Side-chain swaps in a nanobody against a metal-sulfur cluster assembly factor

The target is a metal-sulfur cluster assembly factor: MGEEAKGEEAIRKAIMEALSSVKDPEFGVDIVNLGLIYGVDIDIATKKANIRITMTTPTCPFAGQILMDVQEKLEKIEELDEIHVELVWDPPWSADMMSEEAKTMLGAL

The starting nanobody, numbered sequentially like the target, is: QVQLVESGGALVQPGGSLRLSCAASGFTHYGSLTRWYRQAPGKEREWVAGMISHLGVTSYEDSVKGRFTISRDDARNTVYLQMNSLKPEDTAVYYCNVRARHSYWGQGTQVTVSS

Predicted complex (target, then binder):
């Protein structure tokens, strides 16, 4: 009997959907549209994912809340056994990394 | 299988301190979000604190901020809750929890703060 498993693409989609549900409390924009996700690496064989995330500033007072929310939501993905969230600072985040939708929303403010 | 064992609960006087332990087997706390909850008699279980071990990121419920501290010992695969300046309203059974999808819990450890 063949094994039923989601492909890497399906798992990546589930990860990005979960990340899109996490909002930065200061900006009111989800962290994907804000450009905070620098990378998603999936190892299907070991069912592990590594997520590289940054913050808008090293002194962000909401970093802990955001990282906790990310970890909690990603842990619900059944196809993965381990979720490793990595906080990275290179390159530094800039407003140019936001989606066009996010730039429009924040520019109108 | 994931197994969690809480320990360290005791009877203490107000203003006292305790350190609770959450020892894990079947997984490592490293890379996981470990949560502490408590449940007083007749009340619902409430979240107290959480830690993402490898990042050292912690979060606390407002009523315990500045009094409670989460820490870890990776060699012993254990997460701790240091409780200082204890108050009678901290009286509860304390539980640790990991892997929200699977809802793994320990058996709990009783903390009683009474003069």
């Amino acid at each position: 009997m063949g094994e039923e498993a989601k492909g890497e693409e399906a798992i990546r989609k589930a990860i990005m959907e979960a990340l899109s549900s996490v909002k930065d409390p200061e900006f009111g924009v989800d962290i994907v549209n804000l450009g905070l996700i620098y990378g998603v690496d999936i190892d299907i064989a070991t069912k592990k994912a590594n997520i590289r995330i940054t913050m808008t500033t090293p002194t962000c007072p909401f970093a802990g809340q955001i990282l906790m929310d990310v970890q909690e939501k990603l842990e619900k993905i059944e196809e993965l056994d381990e979720i490793h969230v990595e906080l990275v600072w290179d390159p530094p985040w800039s407003a140019d990394m936001m989606s066009e939708e996010a730039k429009t929303m924040l520019g109108a403010l | 299988q994931v197994q969690l064992v809480e320990s360290g609960g005791a009877l203490v006087q107000p203003g006292g301190s305790l350190r609770l332990s959450c020892a894990a087997s079947g997984f490592t706390h490293y890379g996981s979000l470990t949560r502490w909850y408590r449940q007083a008699p007749g009340k619902e279980r409430e979240w107290v604190a959480g830690m993402i071990s490898h990042l050292g990121v912690t979060s606390y419920e407002d009523s315990v901020k500045g009094r409670f501290t989460i820490s870890r010992d990776d060699a012993r695969n254990t997460v701790y809750l240091q409780m200082n300046s204890l108050k009678p309203e901290d009286t509860a059974v304390y539980y640790c929890n990991v892997r929200a999808r699977h809802s793994y819990w320990g058996q709990g450890t009783q903390v009683t703060v009474s003069s």

Every structure here is modelled, and every verdict on binding is a prediction drawn from the modelled interface, not a measurement.

The first variant makes the swaps His54Thr + Val57Thr in the binder's CDR2. His54 rests on target His84 and hydrogen-bonds to the Val85 backbone, while Val57 lies against target Gly64, Leu67 and Met68. Is the pair predicted to improve binding, or to be a liability?

Prediction: It is a large liability, and the starting design remains the parent, the best so far. The model cannot place this variant reliably. Threonine may be too short at 54 or too polar at 57.

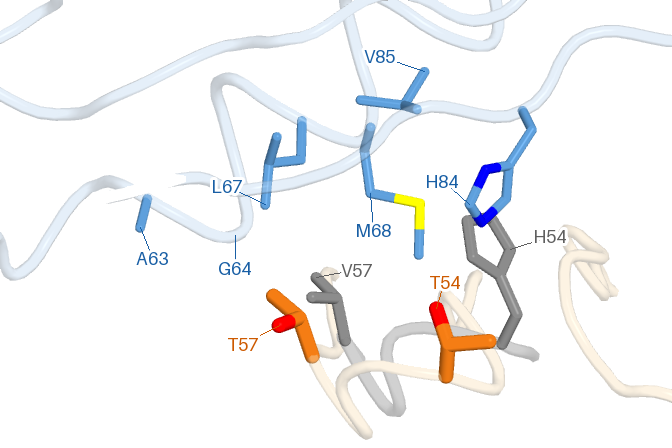
His54Thr + Val57Thr near target Leu67, Met68, His84 and Val85, with old side chains gray, new ones orange and target residues blue. Each close-up shows one of several predicted models, with close polar atoms joined by dashes; the text follows the consensus of the predictions, so the two can differ.

Binder Ile52, in CDR2, sits against target Leu67, Met68 and Gln71, and Arg101, in CDR3, grazes target Asp81. Is the Ile52Leu + Arg101Lys variant predicted to be the better binder?

Prediction: Yes, better, and it becomes the parent. Leu52 keeps Leu67 and Gln71 but leaves Met68, while Lys101 settles against Asp81. That closer approach to an acid may help, though neither swap is tested alone.

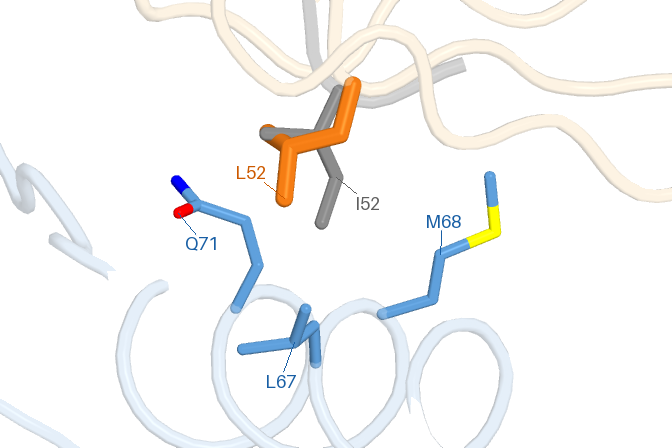
Ile52Leu beside target Leu67, Met68 and Gln71.

In the binder's CDR1, Gly31 skims target Ile83 and His84, and Leu33 contacts target Gln71 and Glu72. In CDR2, Thr58 brushes target Met68. Is Gly31Trp + Leu33Lys + Thr58Ile expected to let the binder engage more strongly?

Prediction: No, much less strongly, so the parent stays. No dependable pose emerges. Tryptophan may not fit where glycine sat, and lysine may replace useful nonpolar packing with a poorly placed charge.

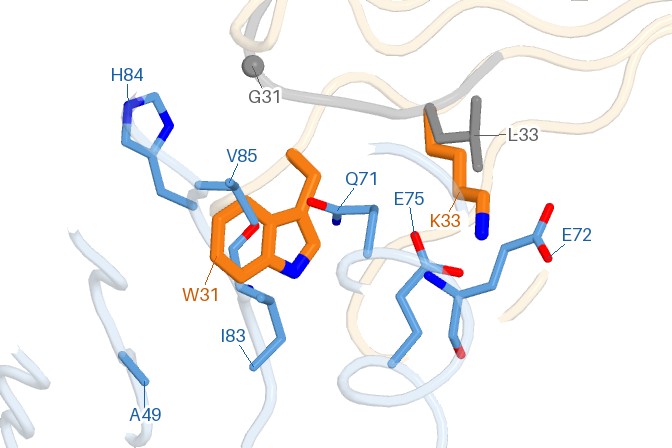
Gly31Trp and Leu33Lys laid onto the parent's pose, near target Gln71, Glu72, Ile83 and His84.

Consider Leu52Ile + His54Tyr. Binder Leu52 touches target Leu67 and Gln71, and His54 meets the target strand at His84 and Val85. Does the pair raise, lower or preserve predicted binding?

Prediction: It lowers it, and the parent is kept. Ile52 regains Met68, and Tyr54 holds the strand while adding a hydrogen bond to Gln71. However, binder Lys101 loses target Asp81, and binder Leu55 and Val57 change partners, which may outweigh those gains.

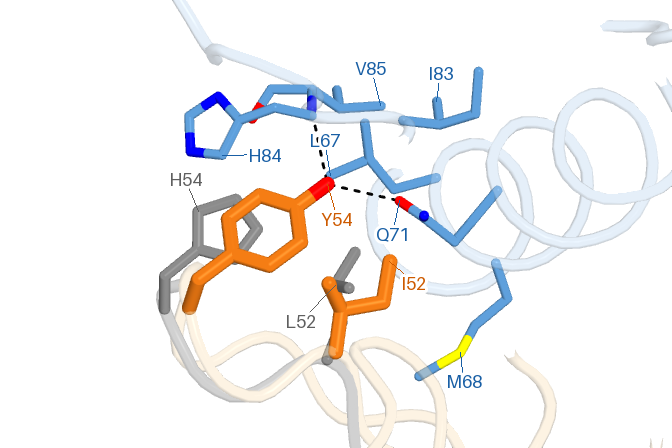
Leu52Ile + His54Tyr among target Leu67, Met68, Gln71, His84 and Val85.

The same pair returns within His29Arg + Leu52Ile + His54Tyr + Arg99Leu. Binder His29, in CDR1, has no stable partner, and Arg99, in CDR3, lies against target Glu75. Is this combination predicted to help or hurt?

Prediction: It improves binding, and all four swaps carry forward. Arg29 hydrogen-bonds to the target's Asp81 backbone and touches Glu82, Leu99 rests on Glu72, and Tyr54 again links Gln71 to the strand. Binder Arg35 moves its salt bridge from target Glu75 to Glu72. Since the pair alone loses, the gain depends on the swaps at 29 or 99, plausibly through arginine reaching an acidic loop.

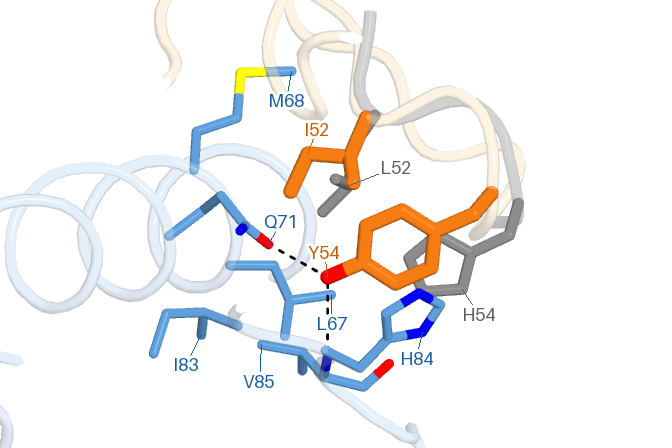
Leu52Ile and His54Tyr beside target Leu67, Met68, Gln71, His84 and Val85.

Binder Arg29 now holds target Asp81 and Glu82, Ile52 covers target Leu67 and Met68, and Leu55 leans on target Val85. Is Arg29Ser + Ile52Tyr + Leu55Ser predicted to make a better binder?

Prediction: No, far worse, and the parent stands. The model finds no trustworthy arrangement. The serines probably give up reach and nonpolar surface, while tyrosine may crowd the helix.

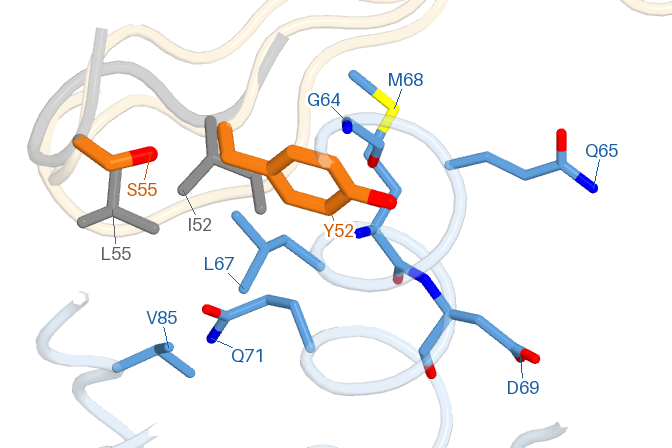
Ile52Tyr and Leu55Ser laid onto the parent's pose, near target Leu67, Met68, Gln71 and Val85.

Binder Tyr30 in CDR1 and Ser103 in CDR3 make no lasting target contact, and Ser32 only grazes target Glu75. Should Tyr30Arg + Ser32Pro + Ser103Asp give stronger predicted engagement?

Prediction: Yes, stronger, and this is the new parent. Pro32 nestles against Gln71 and Glu75, and binder Lys101 gains a backbone hydrogen bond with Glu75. Arg30 and Asp103 find no steady partner. Proline may add packing and stiffen CDR1, but its share is not isolated.

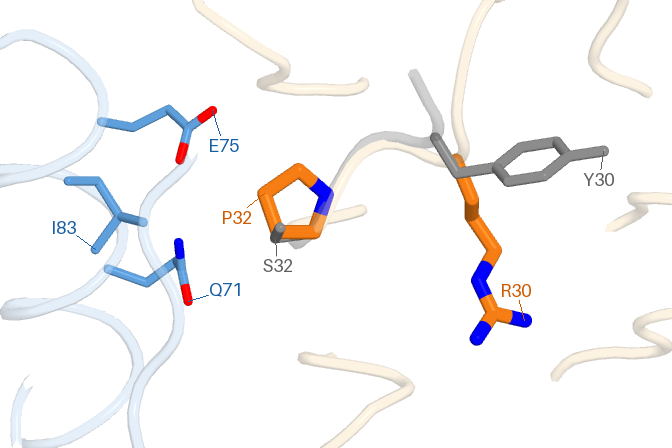
Tyr30Arg and Ser32Pro near target Gln71, Glu75 and Ile83.

Consider Arg35Gln + Leu55Phe + Leu99Met. Binder Arg35 pairs with target Glu72, Leu55 touches target Val85, and Leu99 spans target Glu72 and Glu75. Does predicted binding rise, fall or hold?

Prediction: It falls sharply, so the swaps are dropped. Phe55 spreads onto target Leu67, Glu86 and Leu87, and Met99 reaches Lys76, but Gln35 loses hold of the target. Broader contact apparently does not repay the lost salt bridge and Lys101's lost backbone bond to Glu75.

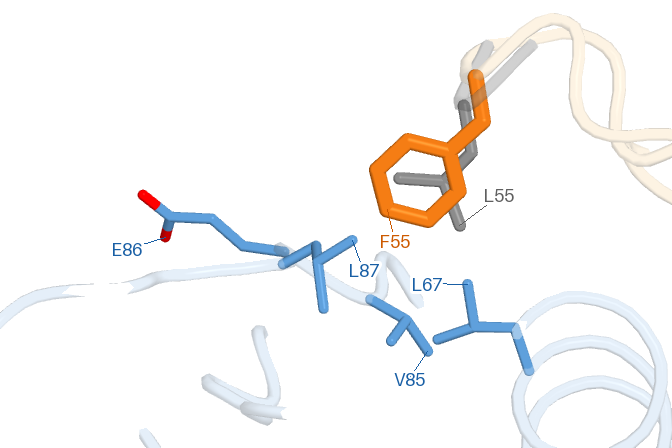
Leu55Phe beside target Leu67, Val85, Glu86 and Leu87.

Binder Arg29 bonds to the target's Asp81 backbone and pairs with Glu82, while Ile52 fits against target Leu67, Met68 and Gln71. Is Arg29Thr + Ile52Gly a predicted improvement or a liability?

Prediction: A severe liability, leaving the parent unchanged. The pose becomes uncertain. Threonine cannot form arginine's salt bridge, and glycine likely leaves a hollow over the helix.

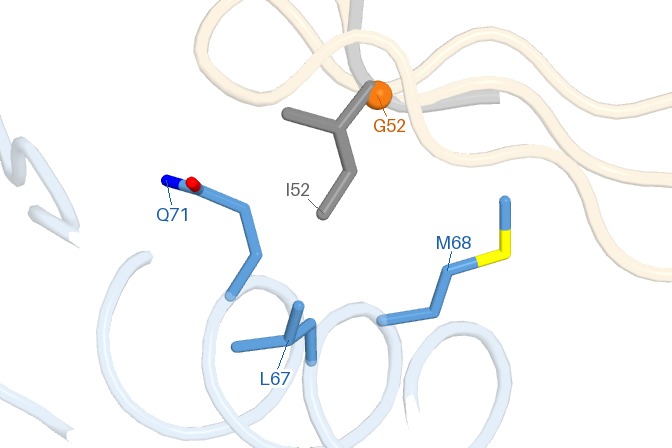
Ile52Gly laid onto the parent's pose, facing target Leu67, Met68 and Gln71.

Next comes Arg29Asn + Pro32Lys + Arg35Trp + Ser59Glu. The binder's arginines hold target Asp81, Glu82 and Glu72, Pro32 touches target Gln71 and Glu75, and Ser59 in CDR2 touches target Met68. Is this variant predicted to be better?

Prediction: No, worse, and it is set aside. Trp35 lies on Gln71 and Glu72, and Glu59 bonds to the target's Gln65 backbone, but Asn29 and Lys32 disengage. Losing both arginines' salt bridges on an acidic surface is a likely cost.

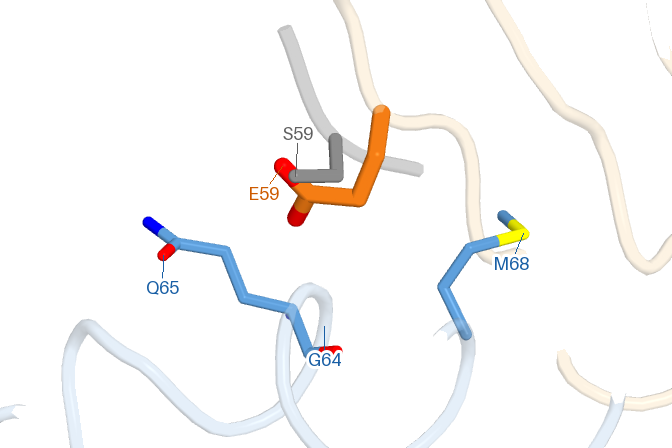
Ser59Glu beside target Gly64, Gln65 and Met68.

Binder Gly50, in CDR2, just reaches target Met68, and Leu99 rests on target Glu72 and Glu75. Is Gly50Phe + Leu99Gly expected to strengthen engagement?

Prediction: No, it greatly weakens it, and the parent remains. Phe50 covers target Gly64, Gln65 and Met68, but binder Val57 and Ser59 lose their contacts there, suggesting that the ring displaces them. Gly99 keeps only a faint touch on Glu75, and binder Asp103 pairs with target Lys76 but comes close to the like-charged Glu72.

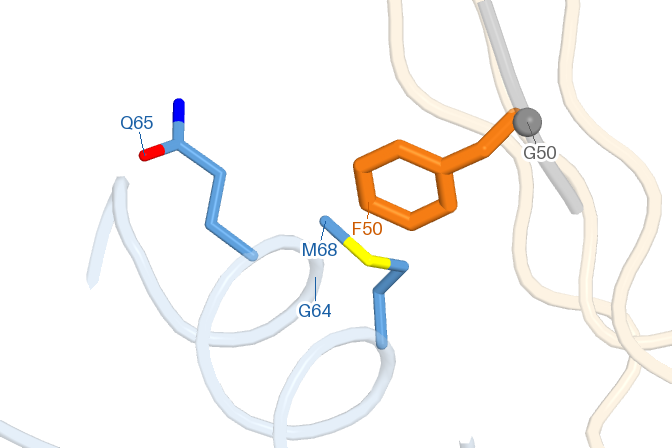
Gly50Phe against target Gly64, Gln65 and Met68.

Consider Ile52Pro + Leu99Phe. Both binder residues sit on the target helix, Ile52 at Leu67, Met68 and Gln71, and Leu99 at Glu72 and Glu75. Is modelled binding raised, lowered or preserved?

Prediction: It is lowered substantially, so the parent is retained. Phe99 adds target Lys76, but Pro52 misses Gln71, and binder Tyr54 trades its hydrogen bonds to Gln71 and Val85 for one to Glu82. Proline may reshape CDR2 and misalign the tyrosine.

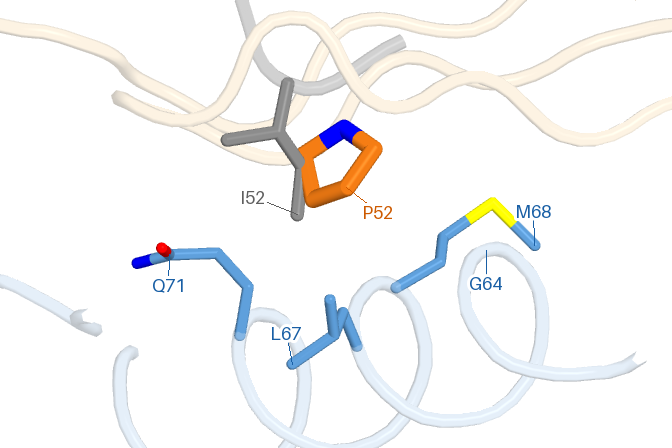
Ile52Pro near target Gly64, Leu67, Met68 and Gln71.

Binder Gly50, Val57, Thr58 and Ser59 sit around target Gly64 and Met68, with Gly50 and Thr58 in only light contact. Is Gly50Leu + Val57Ile + Thr58Ile + Ser59Arg predicted to be an asset or a liability?

Prediction: A major liability, and nothing carries forward. The model settles on no reliable pose. Every swap adds bulk, probably more than this close approach to the helix allows.

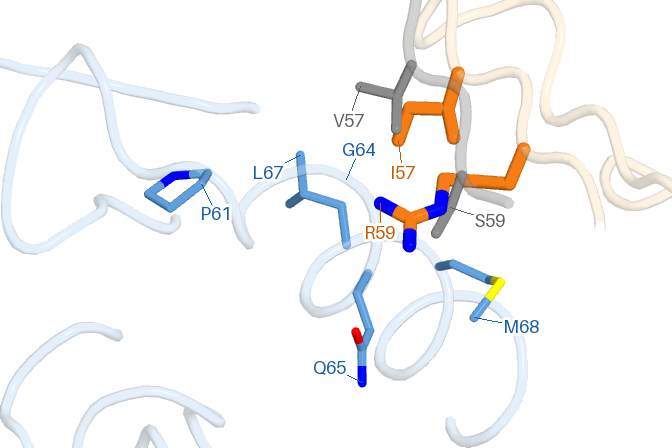
Val57Ile and Ser59Arg near target Gly64, Gln65, Leu67 and Met68.

Binder Thr34, in CDR1, has no regular target partner, and Ala100, in CDR3, skims target Glu75. Is the Thr34Glu + Ala100Asn variant predicted to be the better binder?

Prediction: Yes, better, and it takes over as parent. Glu34 also lacks a partner, and Asn100 still only skims Glu75. The contacts do not explain the gain.

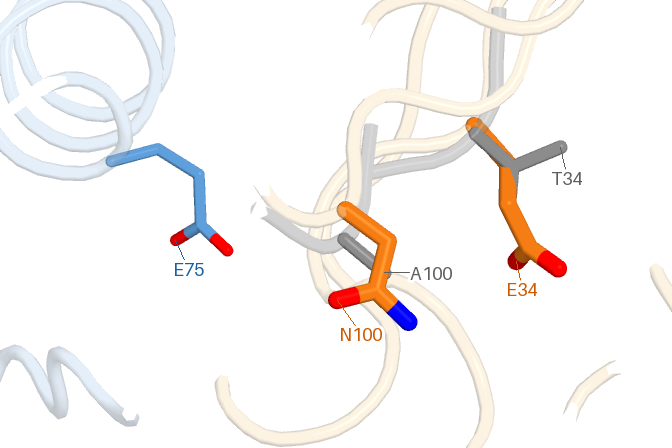
Thr34Glu + Ala100Asn, shown with target Glu75.

In this parent, binder Arg29 pairs with target Glu75 and bonds to the Asp81 backbone. Val57 touches target Gly64, Thr58 brushes Gly64 and Met68, and Asn100 brushes Glu75. Would Arg29His + Val57Asp + Thr58Phe + Asn100Arg strengthen predicted engagement?

Prediction: No, it is far weaker, and the parent holds. Arg100 takes over Arg29's interactions, while His29 merely grazes target Glu82. Asp57 and Phe58 lose contact, and binder Pro32, Ile52 and Leu55 shed some packing. The charge at 57 may suit that largely nonpolar patch poorly.

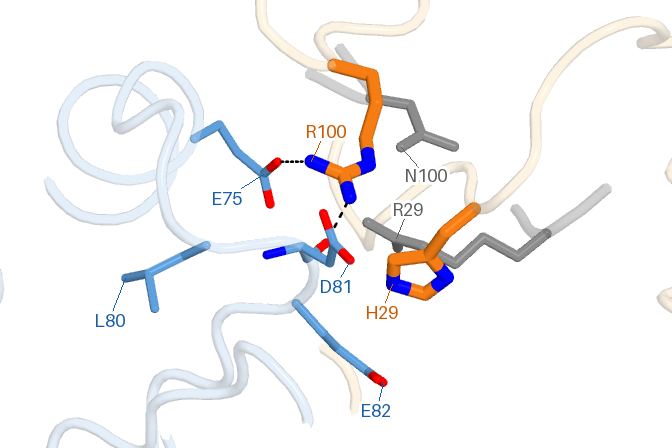
Arg29His and Asn100Arg near target Glu75, Leu80, Asp81 and Glu82.

Consider Leu55Tyr + Val57Tyr. Binder Leu55 bridges target Leu67 and Val85, and Val57 sits on target Gly64. Do the swaps raise, lower or preserve predicted binding?

Prediction: They lower it markedly and are discarded. Tyr55 shifts to Val85 and Glu86, Tyr57 moves to Leu67 and Leu87, and binder Ile52 loses target Gln71. The rings seem too large to sit where the aliphatic side chains do.

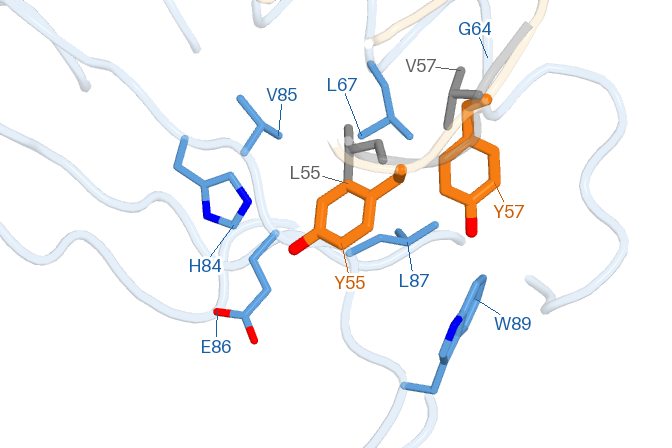
Leu55Tyr + Val57Tyr among target Gly64, Leu67, Val85, Glu86 and Leu87.

Binder Tyr54 touches target Gln71, His84 and Val85, hydrogen-bonding to Gln71 and the Val85 backbone, while Leu99 covers target Glu72 and Glu75. Is Tyr54Gln + Leu99Tyr predicted to improve binding or impair it?

Prediction: It impairs it badly, and the parent stays. Tyr99 keeps leucine's partners, but Gln54 retains only a slight contact with His84, and binder Arg29 loses its salt bridge to Glu75. Removing the ring that joins helix and strand is a plausible cause.

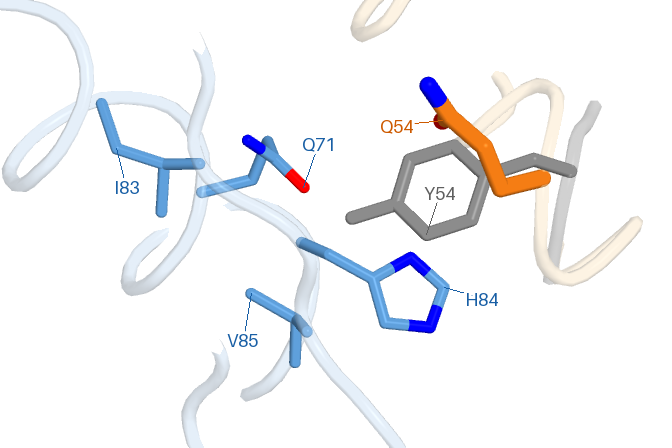
Tyr54Gln near target Gln71, His84 and Val85.

The best design overall is the parent formed by Thr34Glu + Ala100Asn, which is predicted to bind far better than the start and has a confidently modelled interface: QVQLVESGGALVQPGGSLRLSCAASGFTRRGPLERWYRQAPGKEREWVAGMISYLGVTSYEDSVKGRFTISRDDARNTVYLQMNSLKPEDTAVYYCNVLNKHDYWGQGTQVTVSS

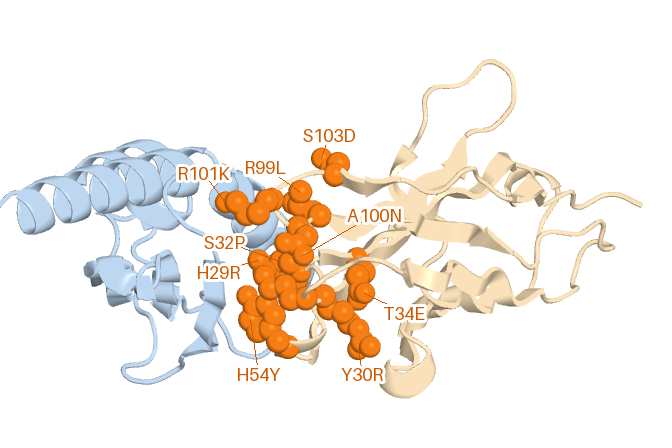
The final complex, with the target pale blue, the binder pale orange and side chains that differ from the start as orange spheres.

For this target, the predictions favor compact nonpolar side chains on the helix face at Gly64, Leu67 and Met68, supplied by binder Leu33, Ile52, Leu55 and Val57, with framework Trp47 alongside. Leucine also serves at 52. At binder position 54 they favor a ring that can hydrogen-bond to the target's Val85 backbone, either histidine or, in the right company, tyrosine, which also reaches Gln71.

On the acidic stretch from target Glu72 to Glu82, they favor long basic side chains: binder Arg35 for Glu72, Arg29 for Glu75 and the Asp81 backbone, and Lys101 for the backbone at Glu75, Ile77 and Leu80. Binder Pro32 and Leu99 pack against the helix beside them.

The predictions disfavor added bulk at binder positions 50 and 55 to 59, glycine, proline or tyrosine at 52, polar swaps at 55 and 57, and loss of the ring at 54 or the arginines at 29 and 35. All of these come from variants with several swaps, so each preference remains an inference.